Fitting a minibinder to a DUF4426 domain

A phenylalanine in a loop near the end of the target's chain marks this site, alongside another phenylalanine, several tyrosines and strands bearing acidic side chains. The target is a DUF4426 domain-containing protein from Bacteroidota, possibly one domain of it, and the binder is a 65-residue miniprotein with two helices. Nothing is measured in a laboratory: structures and outcomes alike are computed.

Target sequence: MRLVKFIILLSCIAFGFSDAQAQCEKLKKKRIYQLLGAAEYDNHRSSDVITSENFHTEEYQINLFKGVVYKLIFDASQMPEGVTISLFDLGKKRGAGKYEQVFSSAEAEQTENGTYEVTLEFPQRKMMVQYEVKENTQPGCVSFVLGYYFKNTIR

Starting binder: QFAIERLNVDNYEQAALYLVMLERRIERMLAEDDDDDDDEAAEELAQLRRRYDAVLAYIRRKAAQ

Folding the sequences together gives this model.
């Protein structure tokens, strides 16, 4: 009797630990196209936010064509506090060798959909997405969706 | 069903750029062989190839005029 009660209690604890580790789920096509609206799909990428004792950064480059207008969407709806999203133009260096920052989530407001949206009418060929993660940030997810328009759509 | 008219692609420059964008997208899909839904991915790839062919045919028709 008493041993069975302990086994049941331990099972509940084990299940609790297992369920607490969910991370980025595959971003659904329905949400991608909802966020894009009229923009044509180019690519998307989901990044796990990993807890660390130390501040750390995650970075990746994106390659853009100058002939289109880009819509960059950062889906922060599952992003924990302690993450800052930045976008840099790798074609322009400012003094001291720093790249020009085109966007920062620290200076922006989320939409009601939990996103940040950036429109690049004159995109540069190489840009960098950076996620800065404070120490002891909770696990979570940040997703990036890239879309584009052709410049003559008003005709 | 592809419709070039629905994308507002109405000149050579835009059509050529769209081909480049489609080609890159197709190449990324072919390089990613870990898709969880192979049937859905196969249908999307087939749709993109049909779009590519339709845009290319459009360009060739305009060049022949």
């Amino acid at each position: 009797m008493r041993l069975v009660k302990f086994i049941i209690l331990l099972s509940c604890i084990a299940f609790g630990f297992s369920d607490a580790q969910a991370q980025c789920e595959k971003l659904k096509k329905k949400r991608i196209y909802q966020l894009l609206g009229a923009a044509e799909y180019d690519n998307h990428r989901s990044s796990d936010v990993i807890t660390s004792e130390n501040f750390h950064t995650e970075e990746y480059q994106i390659n853009l064509f100058k002939g289109v207008v880009y819509k960059l969407i950062f889906d922060a709806s599952q992003m924990p506090e302690g993450v800052t999203i930045s976008l840099f133009d790798l074609g322009k260096k400012r003094g001291a060798g720093k790249y020009e920052q085109v966007f920062s989530s620290a200076e922006a407001e989320q939409t009601e959909n939990g996103t940040y949206e950036v429109t690049l009418e004159f995109p540069q060929r190489k840009m960098m997405v950076q996620y800065e993660v404070k120490e002891n940030t909770q696990p979570g997810c940040v997703s990036f969706v890239l879309g584009y328009y052709f410049k003559n759509t008003i005709r | 069903q592809f419709a070039i008219e629905r994308l507002n692609v109405d000149n050579y420059e835009q059509a050529a750029l769209y081909l480049v964008m489609l080609e890159r997208r197709i190449e990324r899909m072919l390089a990613e062989d870990d898709d969880d839904d192979d049937d859905e991915a196969a249908e999307e790839l087939a749709q993109l190839r049909r779009r590519y062919d339709a845009v290319l045919a459009y360009i060739r028709r305009k060049a022949a005029q």

The binder's first helix lays Gln14, Leu17, Tyr18, Val20 and Met21 against a largely aromatic patch that includes the target's Phe65, Tyr148 and Phe150, and continues with Arg24, Arg25 and Arg28. Its second helix supplies salt bridges. Both chains have a Glu40. Each step applies several changes together to the running best, initially the starting binder.

The first step changes leucine 17 to phenylalanine, arginine 28 to asparagine and glutamate 44 to isoleucine, which our calculations indicate strongly disfavors complex formation. No reliable pose emerges. Leu17 had nestled against the target's Phe65, Gly67, Val68 and Phe150, where a ring may be too bulky. The other changes remove the charges that paired with the target's Asp42 and Lys29, so the blame cannot be divided.

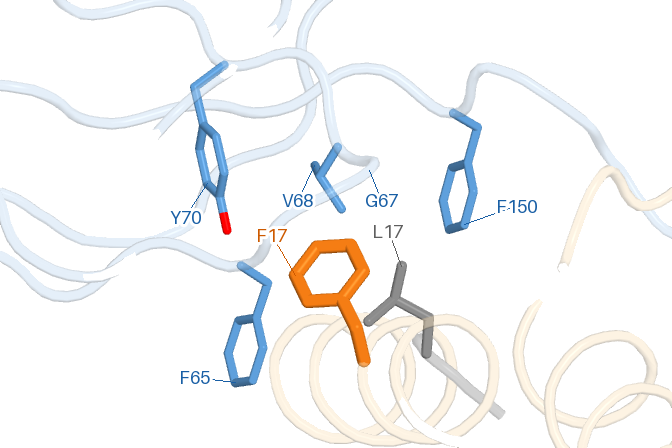
Leucine 17 to phenylalanine near the target's Phe65, Val68 and Phe150, with the old side chain gray, the new one orange and target residues blue. Each close-up shows one of several predicted models, with close polar atoms joined by dashes; the discussion ignores those that don't recur across predictions.

With asparagine 8 to aspartate, glutamine 14 to valine, arginine 24 to glutamine and arginine 51 to glutamine, predicted binding appears greatly diminished. The model cannot place this variant with confidence. Gln14 had rested on the target's Phe150 and Arg24 on Phe65, while Arg51 paired with the target's Glu40. Shorter side chains and less positive charge plausibly suit this surface poorly.

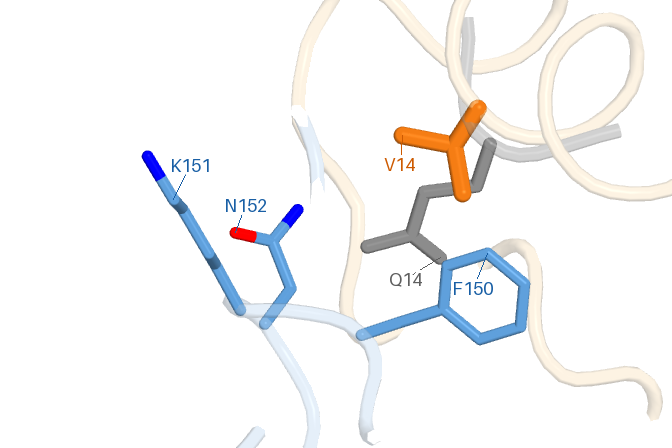
Glutamine 14 to valine, overlaid on the earlier pose, beside the target's Phe150 and Asn152.

The variant with asparagine 8 to leucine, asparagine 11 to serine, tyrosine 18 to valine and arginine 28 to asparagine performs far worse than the running best in the prediction. Its placement is uncertain. Tyr18 had lain against the target's Tyr148 and Phe150 and hydrogen bonded to its Glu40, a span valine is unlikely to cover. The Arg28 salt bridge is also forfeited again.

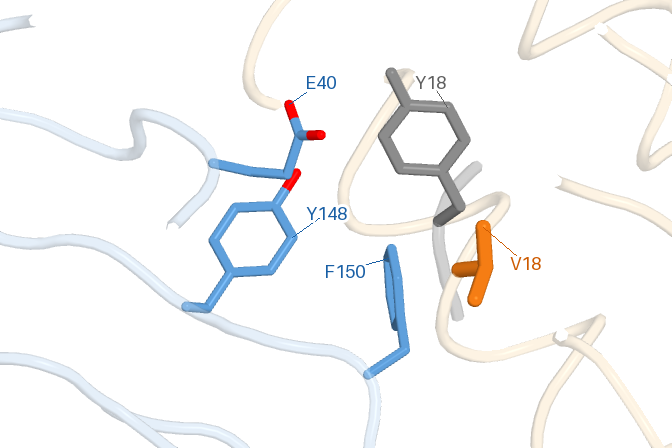
Tyrosine 18 to valine beside the target's Glu40, Tyr148 and Phe150.

Once leucine 7 to methionine, arginine 25 to leucine and glutamate 40 to leucine are in the sequence, expected affinity is much lower. No convincing complex forms. Arg25 had hydrogen bonded to the target's Tyr33 and leaned on Tyr41, and the binder's Glu40 had paired with Lys29. Leucine offers neither hydrogen bond nor charge, which probably matters more than the change at the marginal position 7.

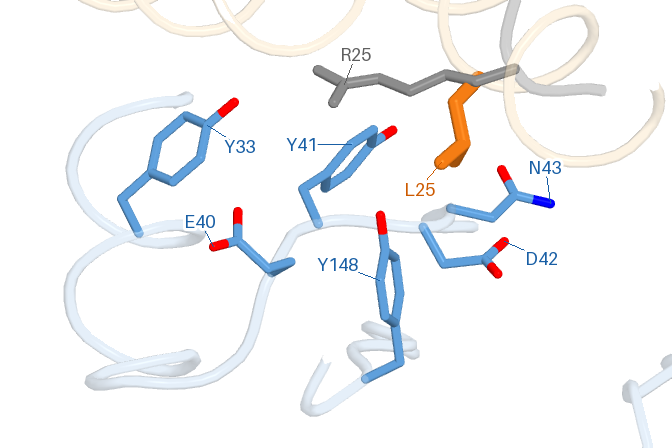
Arginine 25 to leucine near the target's Tyr33, Tyr41 and Asp42.

By the model's reckoning, asparagine 8 to histidine, arginine 28 to glutamate and glutamate 40 to asparagine make a far weaker binder, with no dependable pose. Arg28 had engaged both the carboxylate and the backbone of the target's Asp42 while touching Asn43. Glutamate would set acid against acid there, and Asn40 has no charge to offer the target's Lys29.

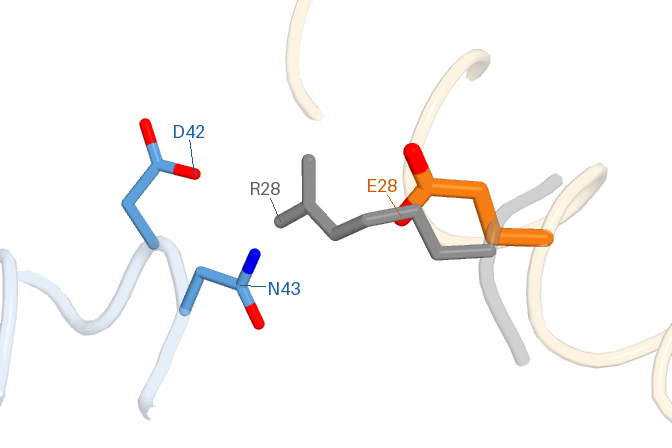
Arginine 28 to glutamate beside the target's Asp42 and Asn43.

Our calculations indicate that aspartate 10 to lysine, valine 20 to phenylalanine and arginine 50 to glutamine are together about neutral toward complex formation. Positions 10 and 50 make no lasting contact. Phe20 rests on the target's Phe65 as valine did, but the binder's Met21 loses touch with that ring, so one contact may simply be displacing another. The starting design remains the running best.

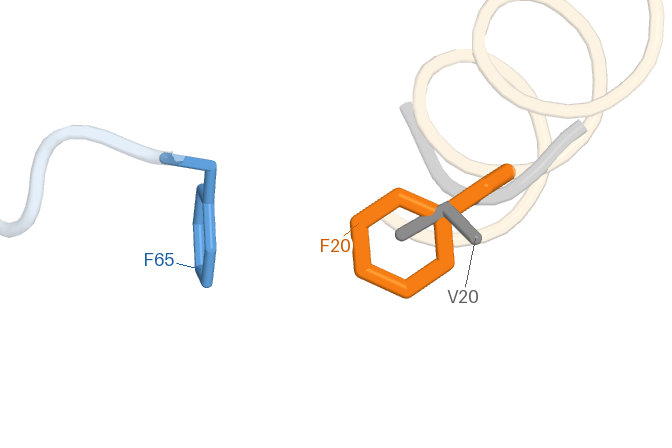
Valine 20 to phenylalanine beside the target's Phe65.

In the presence of leucine 7 to valine, valine 20 to alanine and methionine 21 to leucine, predicted binding appears enhanced. Val7 now sits on the target's Phe150, which leucine only grazed. Ala20 still meets Phe65, and Leu21 keeps Phe65 and Tyr148 while giving up Tyr70. The binder's Arg24 gains a salt bridge to Asp42 and a hydrogen bond to the Asn63 backbone, and Arg25 bonds to the Tyr41 backbone. More compact side chains may let the helix settle closer. All three changes are carried forward.

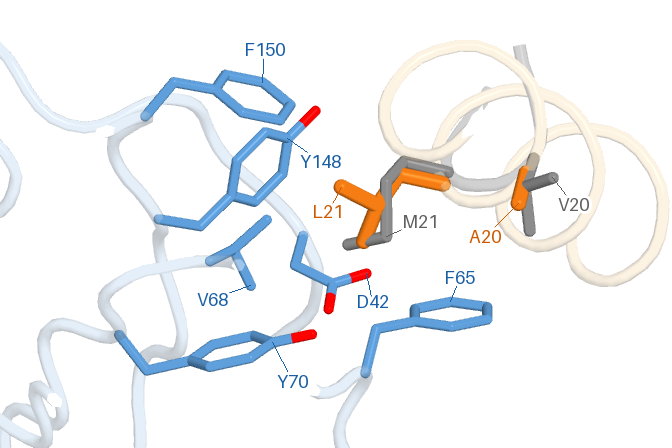
Methionine 21 to leucine and valine 20 to alanine near the target's Phe65, Tyr70 and Tyr148.

Against the target, the variant with asparagine 8 to arginine, tyrosine 18 to tryptophan and arginine 28 to lysine is computed to perform far worse than the running best. It has no trustworthy pose. Tryptophan may crowd the target's Tyr148 and Phe150, and lysine, though positive, lacks the forked guanidinium group with which Arg28 can hold both side chain and backbone of Asp42. Neither explanation is tested alone.

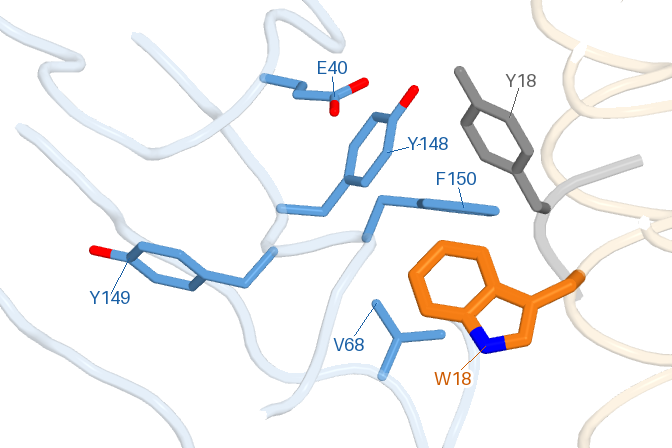
Tyrosine 18 to tryptophan near the target's Glu40, Tyr148 and Phe150.

With tyrosine 18 to phenylalanine, glutamate 40 to aspartate and glutamate 44 to arginine in place, predicted affinity is much lower. The binder shifts, and both salt bridges to the target's Lys29 disappear: the shorter Asp40 hardly reaches it, and Arg44 brings a like charge close. Phe18 retains only Phe150, which Gln14 leaves, and a new contact between Leu21 and the target's Val68 does not compensate.

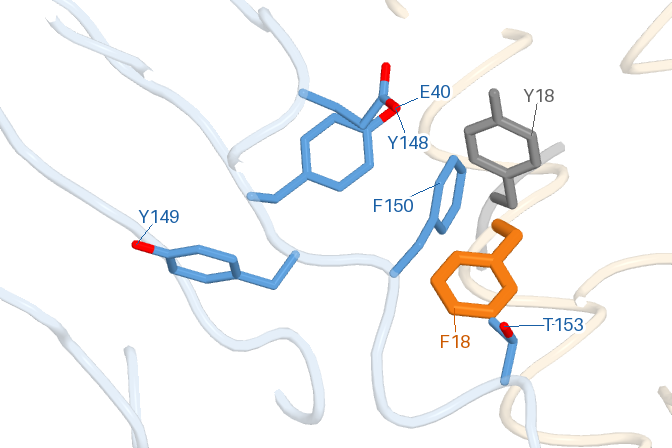
Tyrosine 18 to phenylalanine near the target's Glu40, Tyr148, Phe150 and Thr153.

By the model's reckoning, alanine 3 to histidine, tyrosine 12 to leucine and tyrosine 18 to phenylalanine give about as good a binder as the running best, which is retained. Positions 3 and 12 lie outside the interface. Phe18 loses the target's Glu40 but keeps Tyr148 and Phe150. The hydroxyl thus seems dispensable, which points to the changes facing Lys29 as the likelier trouble in the previous step.

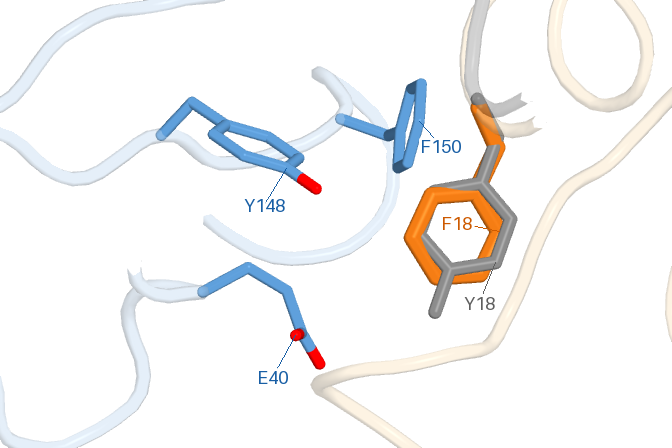
Tyrosine 18 to phenylalanine beside the target's Glu40, Tyr148 and Phe150.

Our calculations indicate that asparagine 8 to glycine, aspartate 10 to valine and leucine 17 to valine favor complex formation. Gly8 makes a backbone hydrogen bond to the target's Asn152, perhaps because glycine lets the loop bend more freely, and Val10 brushes the same residue. Val7 gains the target's Glu40 as Tyr18 loses its hydrogen bond there. Val17 touches the patch more lightly than leucine did, so the gain may come from the loop. This variant becomes the running best.

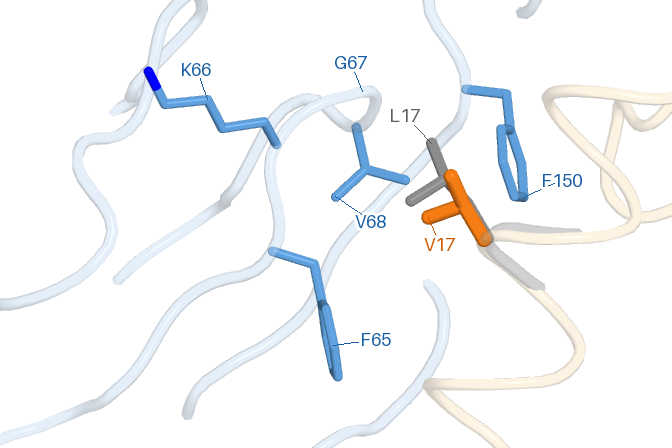
Leucine 17 to valine near the target's Phe65, Lys66, Val68 and Phe150.

With isoleucine 4 to leucine, arginine 50 to glutamate, tyrosine 52 to arginine and aspartate 53 to alanine, modelled binding appears enhanced. None of these positions holds a contact before or after. Elsewhere, the binder's Asp37 gains a salt bridge to the target's Lys26, and Val7 leaves Phe150. The effect seems indirect, and the contacts do not explain it well. All four changes are kept.

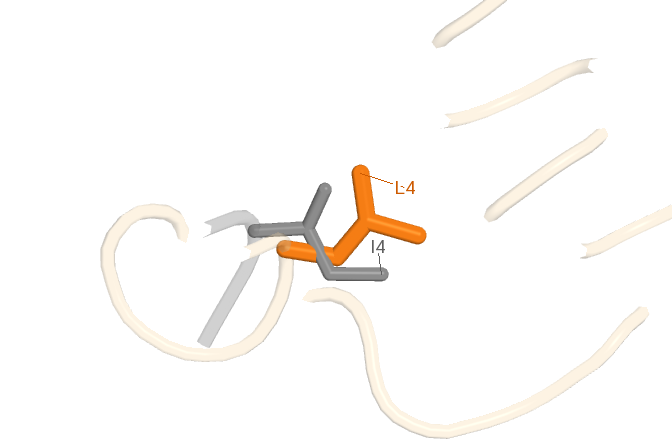
Isoleucine 4 to leucine, with no target residue close enough to draw.

The variant with alanine 3 to histidine, tyrosine 58 to phenylalanine and alanine 63 to glutamate is predicted to perform on par with the running best. These positions, one in the opening loop and the others late in the second helix, stay clear of the target, which probably explains the indifference. The changes are not adopted.

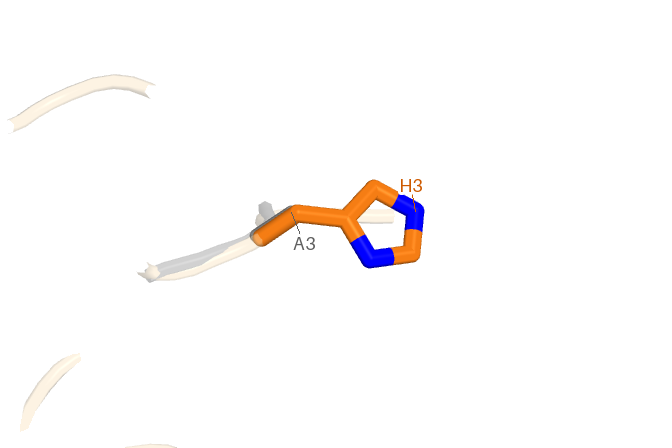
Alanine 3 to histidine, with no target residue in range.

Once valine 9 to isoleucine, valine 10 to proline and alanine 20 to threonine are introduced, expected affinity is much lower. Local contacts look intact: Ile9 meets the target's Phe150, Pro10 Asn152 and Thr20 Phe65, which Val17 also gains. However, Val7 loses the target's Glu40 and Arg24 its salt bridge to Asp42. Proline may constrain the loop, or a hydroxyl may suit Phe65 poorly. Bulk at position 20 is a weak explanation, since phenylalanine was tolerated earlier.

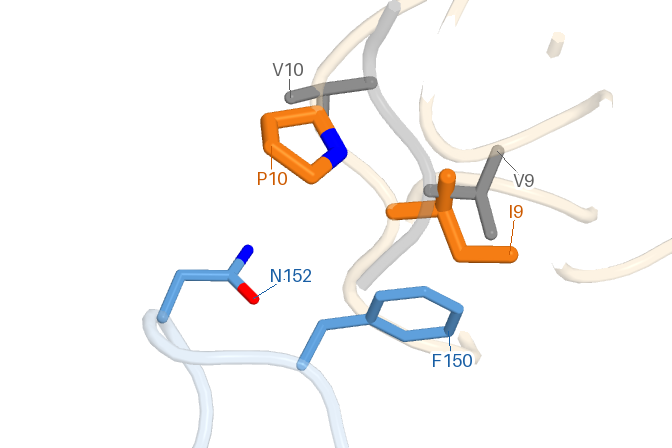
Valine 9 to isoleucine and valine 10 to proline beside the target's Phe150 and Asn152.

By the model's reckoning, alanine 20 to serine, arginine 28 to glutamate and arginine 51 to methionine yield a far weaker binder, which cannot be confidently docked. The arginines that paired with the target's Asp42 and Glu40 are both gone, one replaced by a charge likely to repel. Serine also brings a polar group to the nonpolar contact with Phe65.

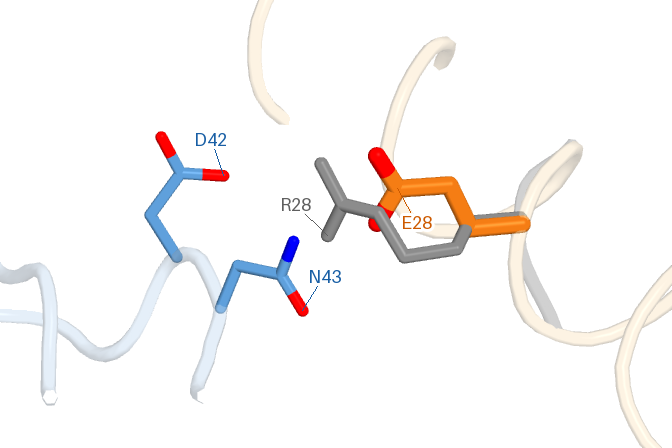
Arginine 28 to glutamate, overlaid on the earlier pose, beside the target's Asp42 and Asn43.

Our calculations indicate that leucine 30 to glutamate, glutamine 47 to valine and alanine 63 to glutamate are roughly neutral toward complex formation. None of these helical positions has a lasting contact in either form, so added acid here seems harmless, unlike acid facing the target's Asp42. The running best is unchanged.

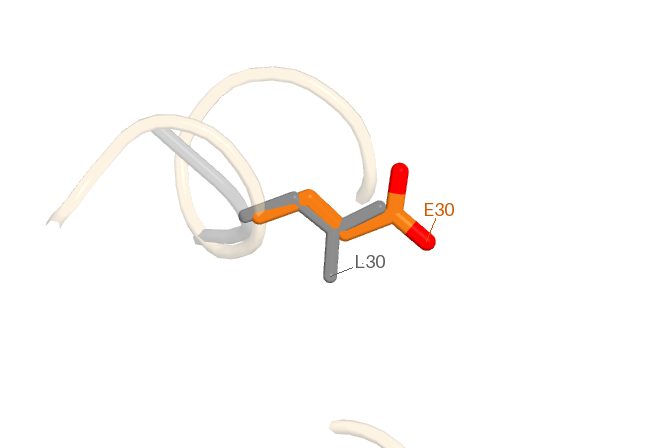
Leucine 30 to glutamate, with no target residue near enough to show.

In the presence of valine 9 to isoleucine, leucine 21 to phenylalanine, aspartate 36 to serine and glutamate 44 to methionine, predicted binding appears sharply diminished. No credible pose remains. Leu21 had fitted against the target's Phe65 and Tyr148, where a rigid ring may lack room. Ile9 adds bulk at Phe150, and the other changes remove acids, although Glu44 by now only skims the target's Lys29.

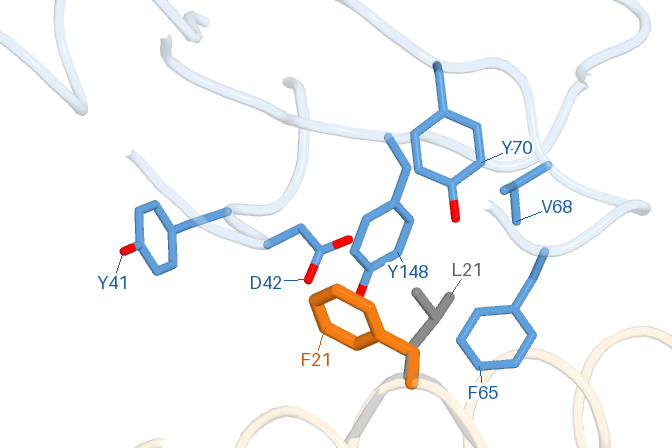
Leucine 21 to phenylalanine, overlaid on the earlier pose, among the target's Phe65, Tyr70 and Tyr148.

The variant with valine 10 to isoleucine, leucine 21 to tyrosine, glutamate 40 to lysine and glutamate 44 to glutamine is computed to perform far worse than the running best. Its pose is unresolved. Position 21 again receives a ring, and the binder's Lys40 would face the target's Lys29 with a like charge where a salt bridge had been. Either could account for the loss.

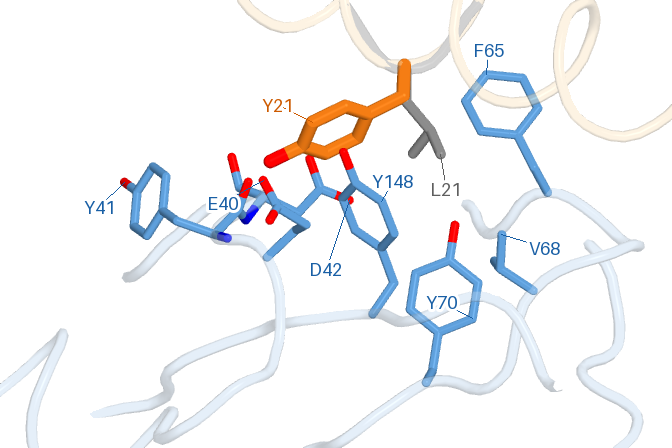
Leucine 21 to tyrosine, overlaid on the earlier pose, among the target's Phe65, Tyr70 and Tyr148.

Once valine 9 to leucine, leucine 21 to arginine and arginine 51 to serine are in the sequence, predicted affinity is much lower, and the model finds no secure placement. Arg21 would push a charge against the target's Phe65 and Tyr148, and Ser51 cannot keep the salt bridge to the target's Glu40. Leu9 may also fit Phe150 less well than valine.

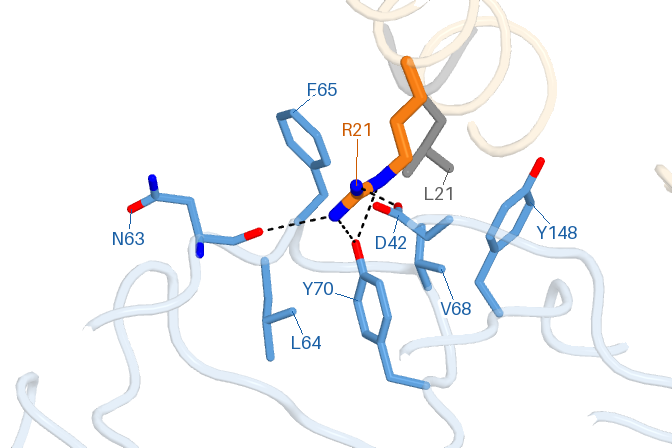
Leucine 21 to arginine near the target's Asp42, Phe65 and Tyr148.

The best design overall comes from the twelfth step and is predicted to bind far better than the start, with a confidently modelled interface. It carries Leu4, Val7, Gly8, Val10, Val17, Ala20, Leu21, Glu50, Arg52 and Ala53.

Final binder: QFALERVGVVNYEQAAVYLALLERRIERMLAEDDDDDDDEAAEELAQLRERRAAVLAYIRRKAAQ

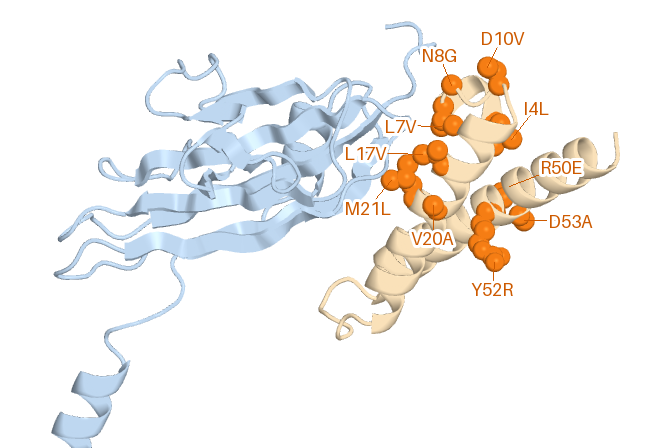
The whole final complex, with the target pale blue, the binder pale orange and the side chains that differ from the start as orange spheres.

The predictions favor compact nonpolar side chains over the target's aromatic patch: Val9 and Val17 on Phe150, Ala20 on Phe65, and Leu21 against Phe65 and Tyr148. Position 18 suits a single aromatic ring, tyrosine or phenylalanine, across Tyr148 and Phe150. Nearby, the Gly8 backbone and Gln14 hydrogen bond to the target's Asn152, and Val7 rests on its Glu40.

Around the patch, they favor long side chains of complementary charge. The binder's Arg24 and Arg28 pair with Asp42, Arg25 holds Tyr41, and Arg51 pairs with the target's Glu40, while the binder's Asp37 and Glu40 meet Lys26 and Lys29. They disfavor variants with a ring at 17 or 21, a charge at 21, a larger residue at 9, a small hydroxyl side chain at 20, a like charge facing Asp42 or Lys29, or any tested replacement of the binder's Arg28, Glu40 or Arg51. Because the changes always come in groups, each of these preferences remains an inference.